# Sequence variants of a nanobody against ribosomal protein S8

The target is the 30S ribosomal protein S8 from an unclassified Candidatus Micrarchaeota.

Target sequence: MADLFADMLNVVKTSERANKRECFVRRSALILLVLKLLQENNYVGDIEIVDESKGGKVKVALLSRINDCSVIKPRMSVKVTAWPEYESLYLPAPTVGLLIVSTPAGVITNRAAREKKIGGRLLAYVY

Starting nanobody, numbered sequentially along the chain: QVQLQESGGGLVQAGGSLRLSCAASGRTDGILAVGWFRQAPGKEREFVAAVGWIGGGTYNADSVKGRFTISRDNAKNTVSLQMNSLKPEDTAVYYCAAEGYDDDTGETPSYWGQGTQVTVSS

Predicted complex (target, then binder):
């Protein structure tokens, strides 16, 4: 089974490195929710669902603000007290970048998880 | 593995409402997000709406904004799509789809339901 979420992050990463102004990824529920989260945090711009034949795509405006992004494997559970440790593993500096996490409050950022005082499972990093 | 079952489809007159439900069973602890897609005869499958499995944000396609609401029912392990102000153009087979983390492979596969028919008559 294809891993559309991992493929999306790779397309975003490689397109940013190629200095493209936009990229196209396949659409899924998770992909759209995560892209919206990245847009809200100013890592990507406009998100447009393109109703073209051949399975449909999502057009993502690129802002040249992502230096690296990838899925985190294996999935790791992080307790509330361990956020600083895991942030330092994947992010280059305090307050730089985001972890995308699965939590009882949904798929959110590590910053939102810390504000809610909840742990979560790591899905991806972006910086 | 995850199984998804849609319900709530049927025939409704234009201007009417329907509520679709998507029930998940199996290894549901890994589910991250659930969405609705639809496919009208002779057309490609299109996205309708998405929500996080446990909660969180939603995303709606422009064609259904203001008319359809996706929500999660924590008590029933279901995701619902409330469809109001239905139009003949909404006629389609509606599919529930989910992405979940697979502990065995470390991947995030997609799962699909069988679909439920919605027919909106004029």
């Amino acid at each position: 089974m294809a891993d559309l979420f991992a493929d999306m992050l790779n397309v975003v990463k490689t397109s940013e490195r190629a200095n493209k102004r936009e990229c196209f990824v396949r659409r899924s529920a998770l992909i759209l929710l995560v892209l919206k989260l990245l847009q809200e945090n100013n890592y990507v711009g406009d998100i447009e669902i393109v109703d073209e034949s051949k399975g449909g795509k999502v057009k993502v405006a690129l802002l040249s603000r992502i230096n690296d992004c990838s899925v985190i494997k294996p999935r790791m559970s992080v307790k509330v007290t361990a956020w600083p440790e895991y942030e330092s593993l994947y992010l280059p500096a305090p307050t730089v970048g985001l972890l995308i996490v699965s939590t009882p409050a949904g798929v959110i950022t590590n910053r939102a998880a810390r504000e809610k005082k909840i742990g979560g499972r790591l899905l991806a990093y972006v910086y | 593995q995850v199984q998804l079952q849609e319900s709530g489809g049927g025939l409704v007159q234009a201007g009417g409402s329907l509520r679709l439900s998507c029930a998940a069973s199996g290894r549901t602890d890994g589910i991250l997000a659930v969405g609705w897609f639809r496919q009208a005869p002779g057309k490609e499958r299109e996205f309708v709406a998405a929500v996080g499995w446990i909660g969180g944000g939603t995303y709606n396609a422009d064609s259904v904004k203001g008319r359809f609401t996706i929500s999660r029912d924590n008590a029933k392990n279901t995701v619902s799509l409330q469809m109001n102000s239905l139009k003949p153009e909404d006629t389609a087979v509606y599919y529930c789809a989910a992405e979940g983390y697979d502990d065995d492979t470390g991947e995030t596969p997609s799962y699909w339901g069988q679909g439920t028919q919605v027919t909106v008559s004029s």

All structures and all verdicts on binding below were computed from models; none was measured.

## 1. Leu32Pro and Glu99Ile

Carrying Leu32Pro in CDR1 and Glu99Ile in CDR3, the binder was predicted to be far weaker than the parent sequence, which was therefore kept. In the parent, binder Leu32 packed against target Leu30 and Leu123. Binder Glu99 lay against target Ser28 and Leu30, and its side chain hydrogen-bonded to the backbone of Ala29 and Leu30. The variant gave no reliable model of the complex, so its new contacts could not be read. One likely factor is that isoleucine, being nonpolar, cannot replace glutamate's hydrogen bonds, but the two replacements were not separated.

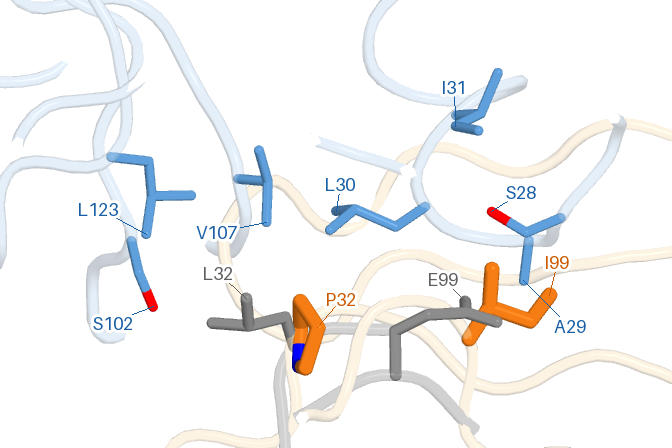
Leu32Pro and Glu99Ile laid onto the earlier design's pose, with the old side chains in gray, the new ones in orange and target residues including Ser28, Ala29, Leu30 and Leu123 in blue. Dashes in these pictures mark polar contacts in a single prediction; some don't hold up in repeat predictions, and the text doesn't count them.

## 2. Asp29Lys and Thr105Tyr

The predicted binding of the Asp29Lys and Thr105Tyr variant, changed in CDR1 and CDR3, paralleled that of the parent sequence, which stayed in place. Neither original residue had a lasting contact with the target. Lys29 found none either, and Tyr105 only grazed target Lys73. Elsewhere, binder Leu32 gained a contact with target Val107, and Glu99 exchanged its packing on Ser28 for a hydrogen bond to it. The small effect probably reflects how little either position touched the target.

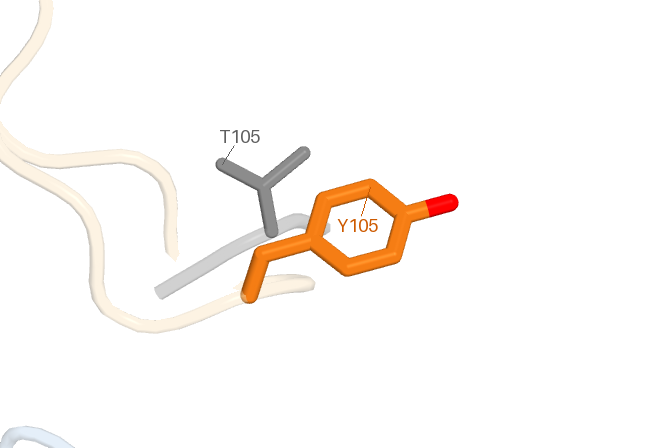
Close-up of Thr105Tyr, with no target residue near enough to be drawn.

## 3. Glu107Tyr and Thr108Trp

If Glu107Tyr and Thr108Trp, neighbors in CDR3, were tested together, the variant should come out about level with the parent sequence, which was retained. Glu107 had packed on target Asp3; Tyr107 kept that contact and added Leu4 and Leu30. Thr108 had made a backbone hydrogen bond to Asp3, whereas Trp108 held no steady contact. The gain at one position may have offset the loss at the other, though the pair was only modelled together.

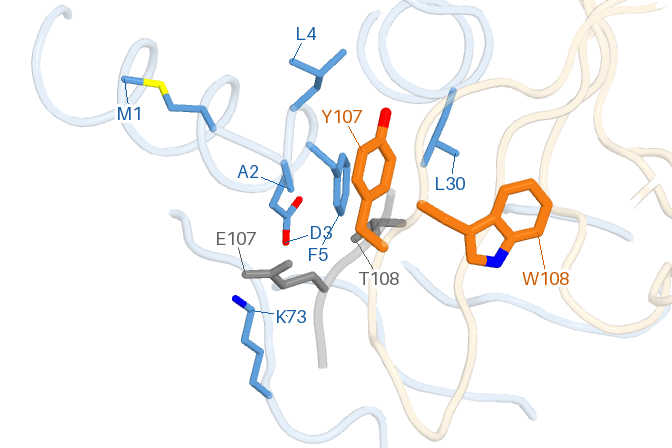
Close-up of Glu107Tyr and Thr108Trp beside target Asp3, Leu4, Phe5 and Leu30.

## 4. Thr58Glu and Gly106Met

Carrying Thr58Glu in CDR2 and Gly106Met in CDR3, the binder was probably a stronger binder than the parent sequence, and this variant became the new parent. Residue 58 hydrogen-bonded to target Lys36 through its backbone both before and after, so that contact did not depend on the side chain. Gly106 had only brushed target Lys73, while Met106 packed on Pro74. Methionine's larger nonpolar side chain plausibly helped, but the share owed to each replacement is unknown.

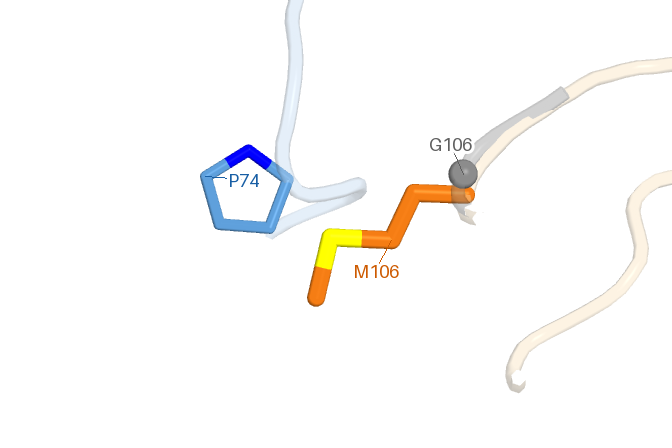
Close-up of Gly106Met beside target Pro74.

## 5. Gly55Ile and Thr108Ile

The predicted binding of the Gly55Ile and Thr108Ile variant, altered in CDR2 and CDR3, underperformed that of the parent sequence, which was kept. Gly55 had lightly touched target Ala105, Gly106 and Val107; Ile55 packed on Ala105. Ile108 preserved the backbone hydrogen bond to target Asp3 and gained packing on Phe5 and Leu30, but Thr108's hydrogen bond to Arg75 disappeared. Binder Asp103 also moved its salt bridge from target Arg121 to Arg75. The lost hydrogen bond may have contributed, since isoleucine has no polar group in its side chain.

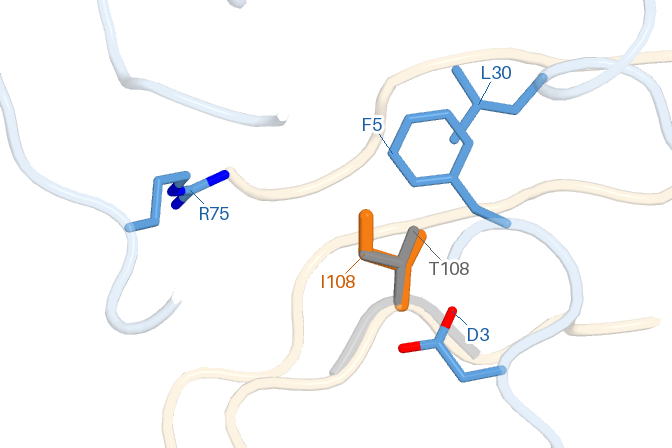
Close-up of Thr108Ile near target Asp3, Phe5, Leu30 and Arg75.

## 6. Tyr101Leu and Glu107Asp

If Tyr101Leu and Glu107Asp, both in CDR3, were tested together, the variant should come out roughly level with the parent sequence, which remained the reference. Tyr101 had packed on target Arg75; Leu101 did the same and also reached Leu123. Asp107 stayed against target Asp3, a nearby like charge, but formed a salt bridge with Lys73 and a backbone hydrogen bond to Arg75. Binder Leu32, meanwhile, lost its contact with Leu123. The favorable and unfavorable charge contacts at position 107 may have roughly cancelled.

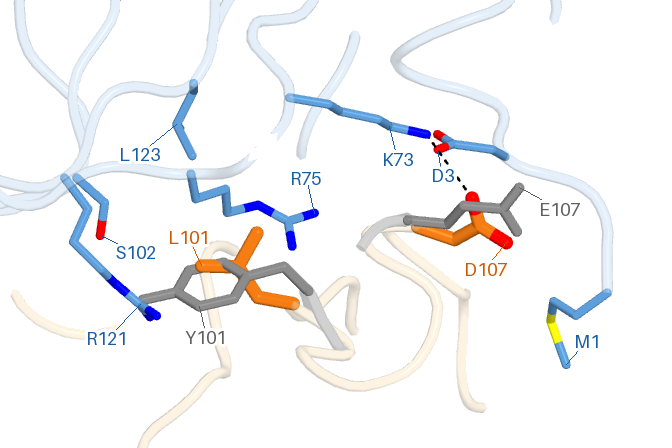
Close-up of Tyr101Leu and Glu107Asp, with target Asp3, Lys73, Arg75 and Leu123 among the residues drawn.

## 7. Leu32Phe and Gly56Ile

Carrying Leu32Phe in CDR1 and Gly56Ile in CDR2, the binder was predicted to be far weaker than the parent sequence, which was kept. Leu32 had packed on target Leu30 and Leu123, and Gly56 had lightly touched Ala105, Gly106 and Val107. No trustworthy arrangement of the complex emerged for the variant, so the replacement contacts are unknown. Both new side chains are larger than the old ones, and crowding is a possible cause, but the modelling cannot say which position mattered.

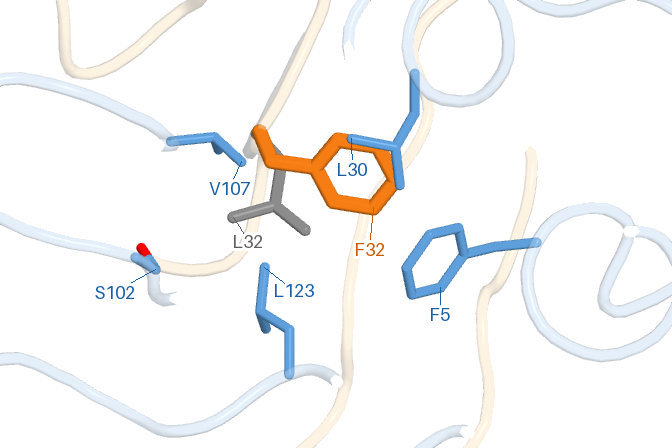
Leu32Phe laid onto the earlier design's pose, near target Leu30, Val107 and Leu123.

## 8. Glu58Tyr and Tyr101Asp

The predicted binding of the Glu58Tyr and Tyr101Asp variant, changed in CDR2 and CDR3, underperformed that of the parent sequence, which was retained. Position 58 again kept its backbone hydrogen bond to target Lys36. Tyr101 had packed on target Arg75; Asp101 still did, and added salt bridges with Arg75 and Arg121. Those new charge pairs did not bring a better prediction. A likely reason is that aspartate gave up the broad, largely nonpolar surface of tyrosine.

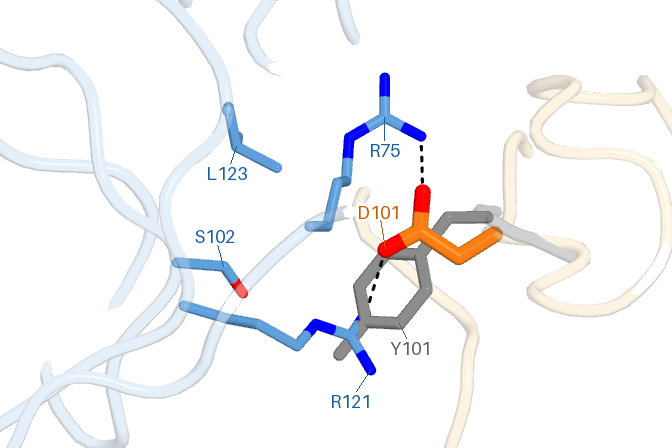
Close-up of Tyr101Asp near target Arg75, Arg121 and Leu123.

## 9. Ile54Gly and Pro109Ile

If Ile54Gly in CDR2 and Pro109Ile in CDR3 were tested together, the variant should come out ahead of the parent sequence, and it took over as the new parent. Ile54 had packed on target Pro104, whereas Gly54 made only light contact with Pro104, Ala105 and Gly106. Pro109 had grazed target Ala2; Ile109 had no steady contact. Elsewhere, binder Ala50 gained packing on Leu33, and Thr108 on Phe5. The direct contacts shrank at both edited positions, so they do not explain the gain.

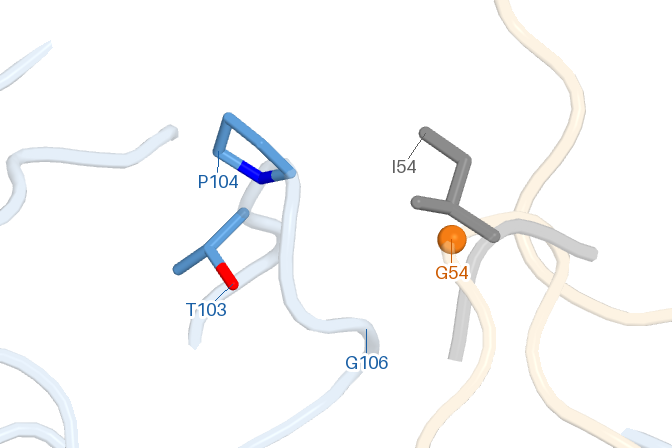
Close-up of Ile54Gly near target Thr103, Pro104 and Gly106.

## 10. Gly35Tyr and Gly55Leu

Carrying Gly35Tyr in CDR1 and Gly55Leu in CDR2, the binder was probably a far weaker binder than the parent sequence, which was kept. Gly35 had lightly touched target Ala29, and Tyr35 packed on it. Leu55 made only slight contact with the loop at Pro104, Ala105 and Gly106, much as Gly55 had. Binder Ala50 lost its packing on Leu33, and Arg45 lost its backbone hydrogen bond to Arg27. Replacing a glycine with bulky tyrosine may have disturbed the fit around position 35.

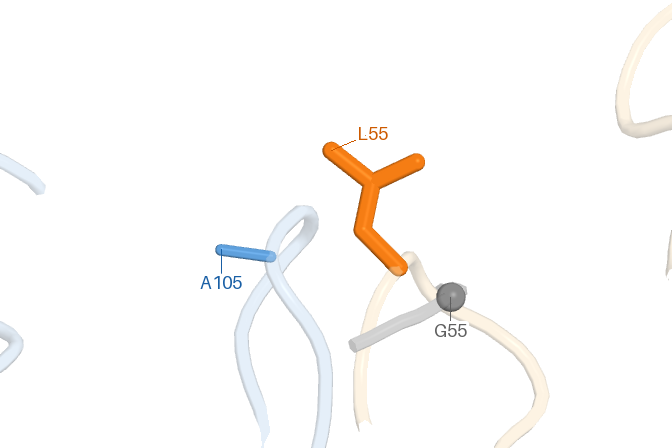
Close-up of Gly55Leu beside target Ala105.

## 11. Ala50Met and Met106Asp

The predicted binding of the Ala50Met and Met106Asp variant, altered in CDR2 and CDR3, fell far behind that of the parent sequence, which stayed in place. Ala50 had packed on target Ala29 and Leu33; Met50 kept both and added Leu32. Asp106 kept the backbone hydrogen bond to Lys73 and the contact with Pro74, and its side chain added a hydrogen bond to the backbone of Arg75. Binder Glu99 lost its bond to the backbone of Ala29 but gained one to Ser28. These contacts do not account for so large a drop.

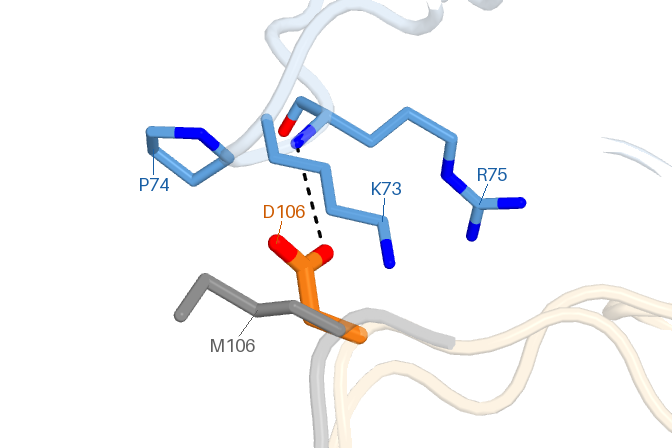
Close-up of Met106Asp near target Lys73, Pro74 and Arg75.

## 12. Ala33Met and Tyr59Leu

If Ala33Met in CDR1 and Tyr59Leu in CDR2 were tested together, the variant should come out far behind the parent sequence, which was retained. Ala33 had packed on target Ala29 and Leu30. Tyr59 had covered Leu32, Lys36, Ile47 and Ile49. The variant's complex could not be modelled reliably, so what replaced these contacts is unknown. Loss of tyrosine's aromatic ring is a plausible contributor, though the replacement at position 33 may have mattered as well.

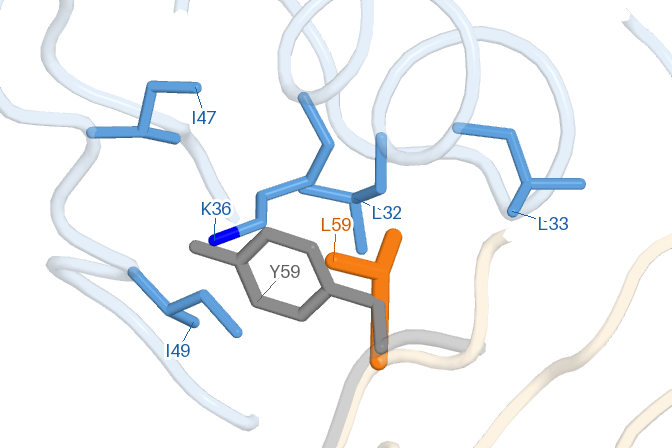
Close-up of Tyr59Leu near target Leu32, Leu33, Lys36, Ile47 and Ile49.

## 13. Gly35Gln and Tyr59Val

Carrying Gly35Gln in CDR1 and Tyr59Val in CDR2, the binder was predicted to be much weaker than the parent sequence, which was kept. Gln35 packed on target Ala29, which Gly35 had only grazed. Val59 held on to Leu32 but lost Lys36, Ile47 and Ile49, probably because valine is much smaller than tyrosine. Contacts also fell away nearby: binder Leu32 no longer reached Leu123, nor Ala33 Leu30. The two replacements were not separated.

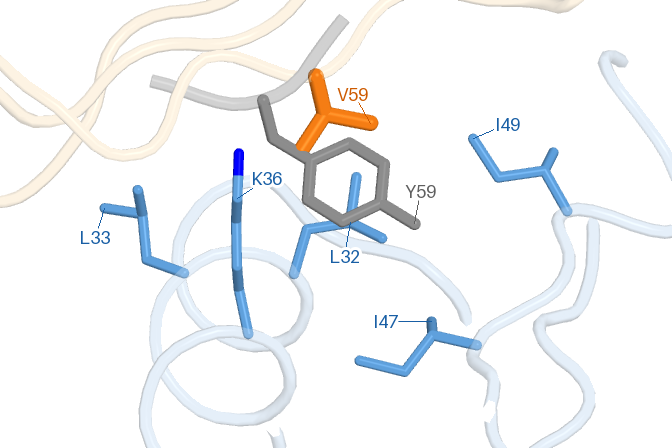
Close-up of Tyr59Val near target Leu32, Leu33, Lys36, Ile47 and Ile49.

## 14. Thr105Ser and Thr108Leu

The predicted binding of the Thr105Ser and Thr108Leu variant, with both changes in CDR3, outperformed that of the parent sequence, and the variant became the new parent. Position 105 had no steady target contact before or after. Thr108 had packed on target Phe5 and made a backbone hydrogen bond to Asp3. Leu108 lost that bond but packed on Asp3, Phe5 and Leu30. Leucine's larger nonpolar side chain probably suited Phe5 and Leu30, although the pair was not split.

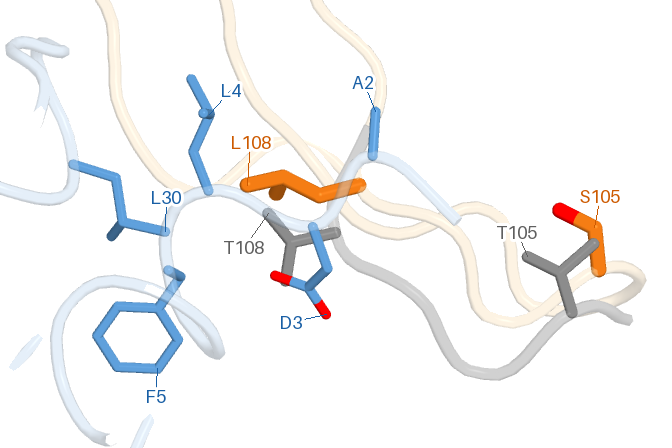
Close-up of Thr105Ser and Thr108Leu near target Ala2, Asp3, Leu4, Phe5 and Leu30.

## 15. Gly52Asp and Tyr101Phe

If Gly52Asp in CDR2 and Tyr101Phe in CDR3 were tested together, the variant should come out behind the parent sequence, which was kept. Gly52 had lightly touched target Leu33; Asp52 packed on Gly106 and hydrogen-bonded through its side chain to the backbone of Val107. Tyr101 had hydrogen-bonded to Asp3 and packed on Asp3, Phe5, Lys73, Arg75 and Leu123. Phe101 kept only Arg75 and Leu123, adding Arg121. Without tyrosine's hydroxyl, the bond to Asp3 was gone, a plausible part of the loss. Binder Asp103 also lost its salt bridge with Arg121.

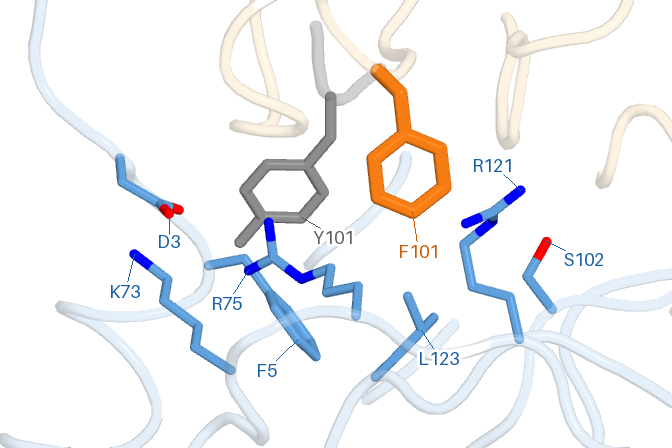
Close-up of Tyr101Phe, with target Asp3, Phe5, Lys73, Arg75, Arg121 and Leu123 among the residues drawn.

## 16. Glu58Ala and Glu107Asp

Carrying Glu58Ala in CDR2 and Glu107Asp in CDR3, the binder was probably little different from the parent sequence, which was retained. Ala58 kept the backbone hydrogen bond to target Lys36, as expected of a contact that does not use the side chain. Glu107 had barely met target Met1, and Asp107 made similarly light contact with Met1 and Ala2. Binder Leu108 gained a backbone hydrogen bond with Ala2, while Tyr101 lost its packing on Phe5.

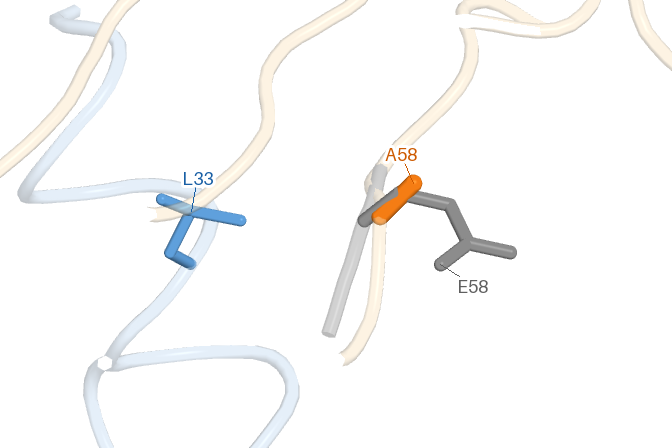
Close-up of Glu58Ala near target Leu33.

## The final design

The best design was the Thr105Ser and Thr108Leu variant, which also carried Thr58Glu, Gly106Met, Ile54Gly and Pro109Ile. It was predicted to bind far better than the starting nanobody.

Final sequence: QVQLQESGGGLVQAGGSLRLSCAASGRTDGILAVGWFRQAPGKEREFVAAVGWGGGGEYNADSVKGRFTISRDNAKNTVSLQMNSLKPEDTAVYYCAAEGYDDDSMELISYWGQGTQVTVSS

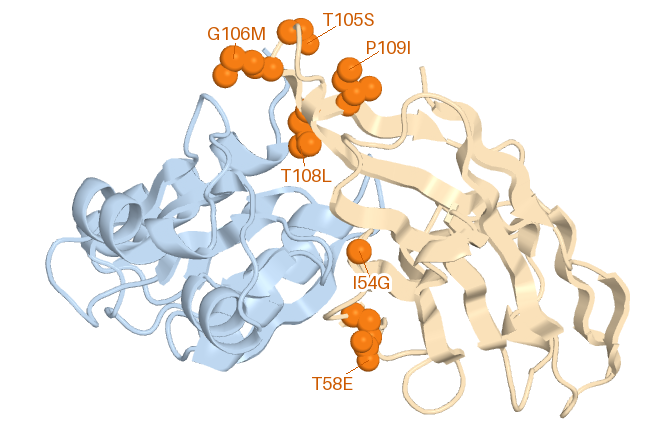
The whole final complex, with the target in pale blue, the binder in pale orange and the side chains that differ from the start as orange spheres.

## What this target wants from a binder

The predictions favor a nonpolar core ringed by polar contacts. At position 32, leucine packed on target Leu30 and Leu123, and the variants with proline or phenylalanine there fell far behind. At position 59, tyrosine covered Leu32, Lys36 and Ile47, and neither leucine nor valine came with a good prediction. All four of these tests included a second replacement, so the preference is strong but not isolated.

In CDR3, Glu99 bonded to Ser28 and to the backbone of Ala29 and Leu30, and Asp103 paired with Arg121. Tyrosine at position 101 looked the safest choice: leucine was tolerated, while the variants with aspartate or phenylalanine scored worse. Position 108 favored leucine against Phe5 and Leu30, but not every nonpolar residue, since the isoleucine variant lost ground. Methionine at 106 suited Pro74 better than glycine or aspartate did, again in paired tests.

Side chains at positions 58 and 107 appeared to matter less. The predictions advise against filling the glycines at 35 and 55, where every larger residue tried belonged to a weaker variant, and against judging a replacement by its number of new contacts alone.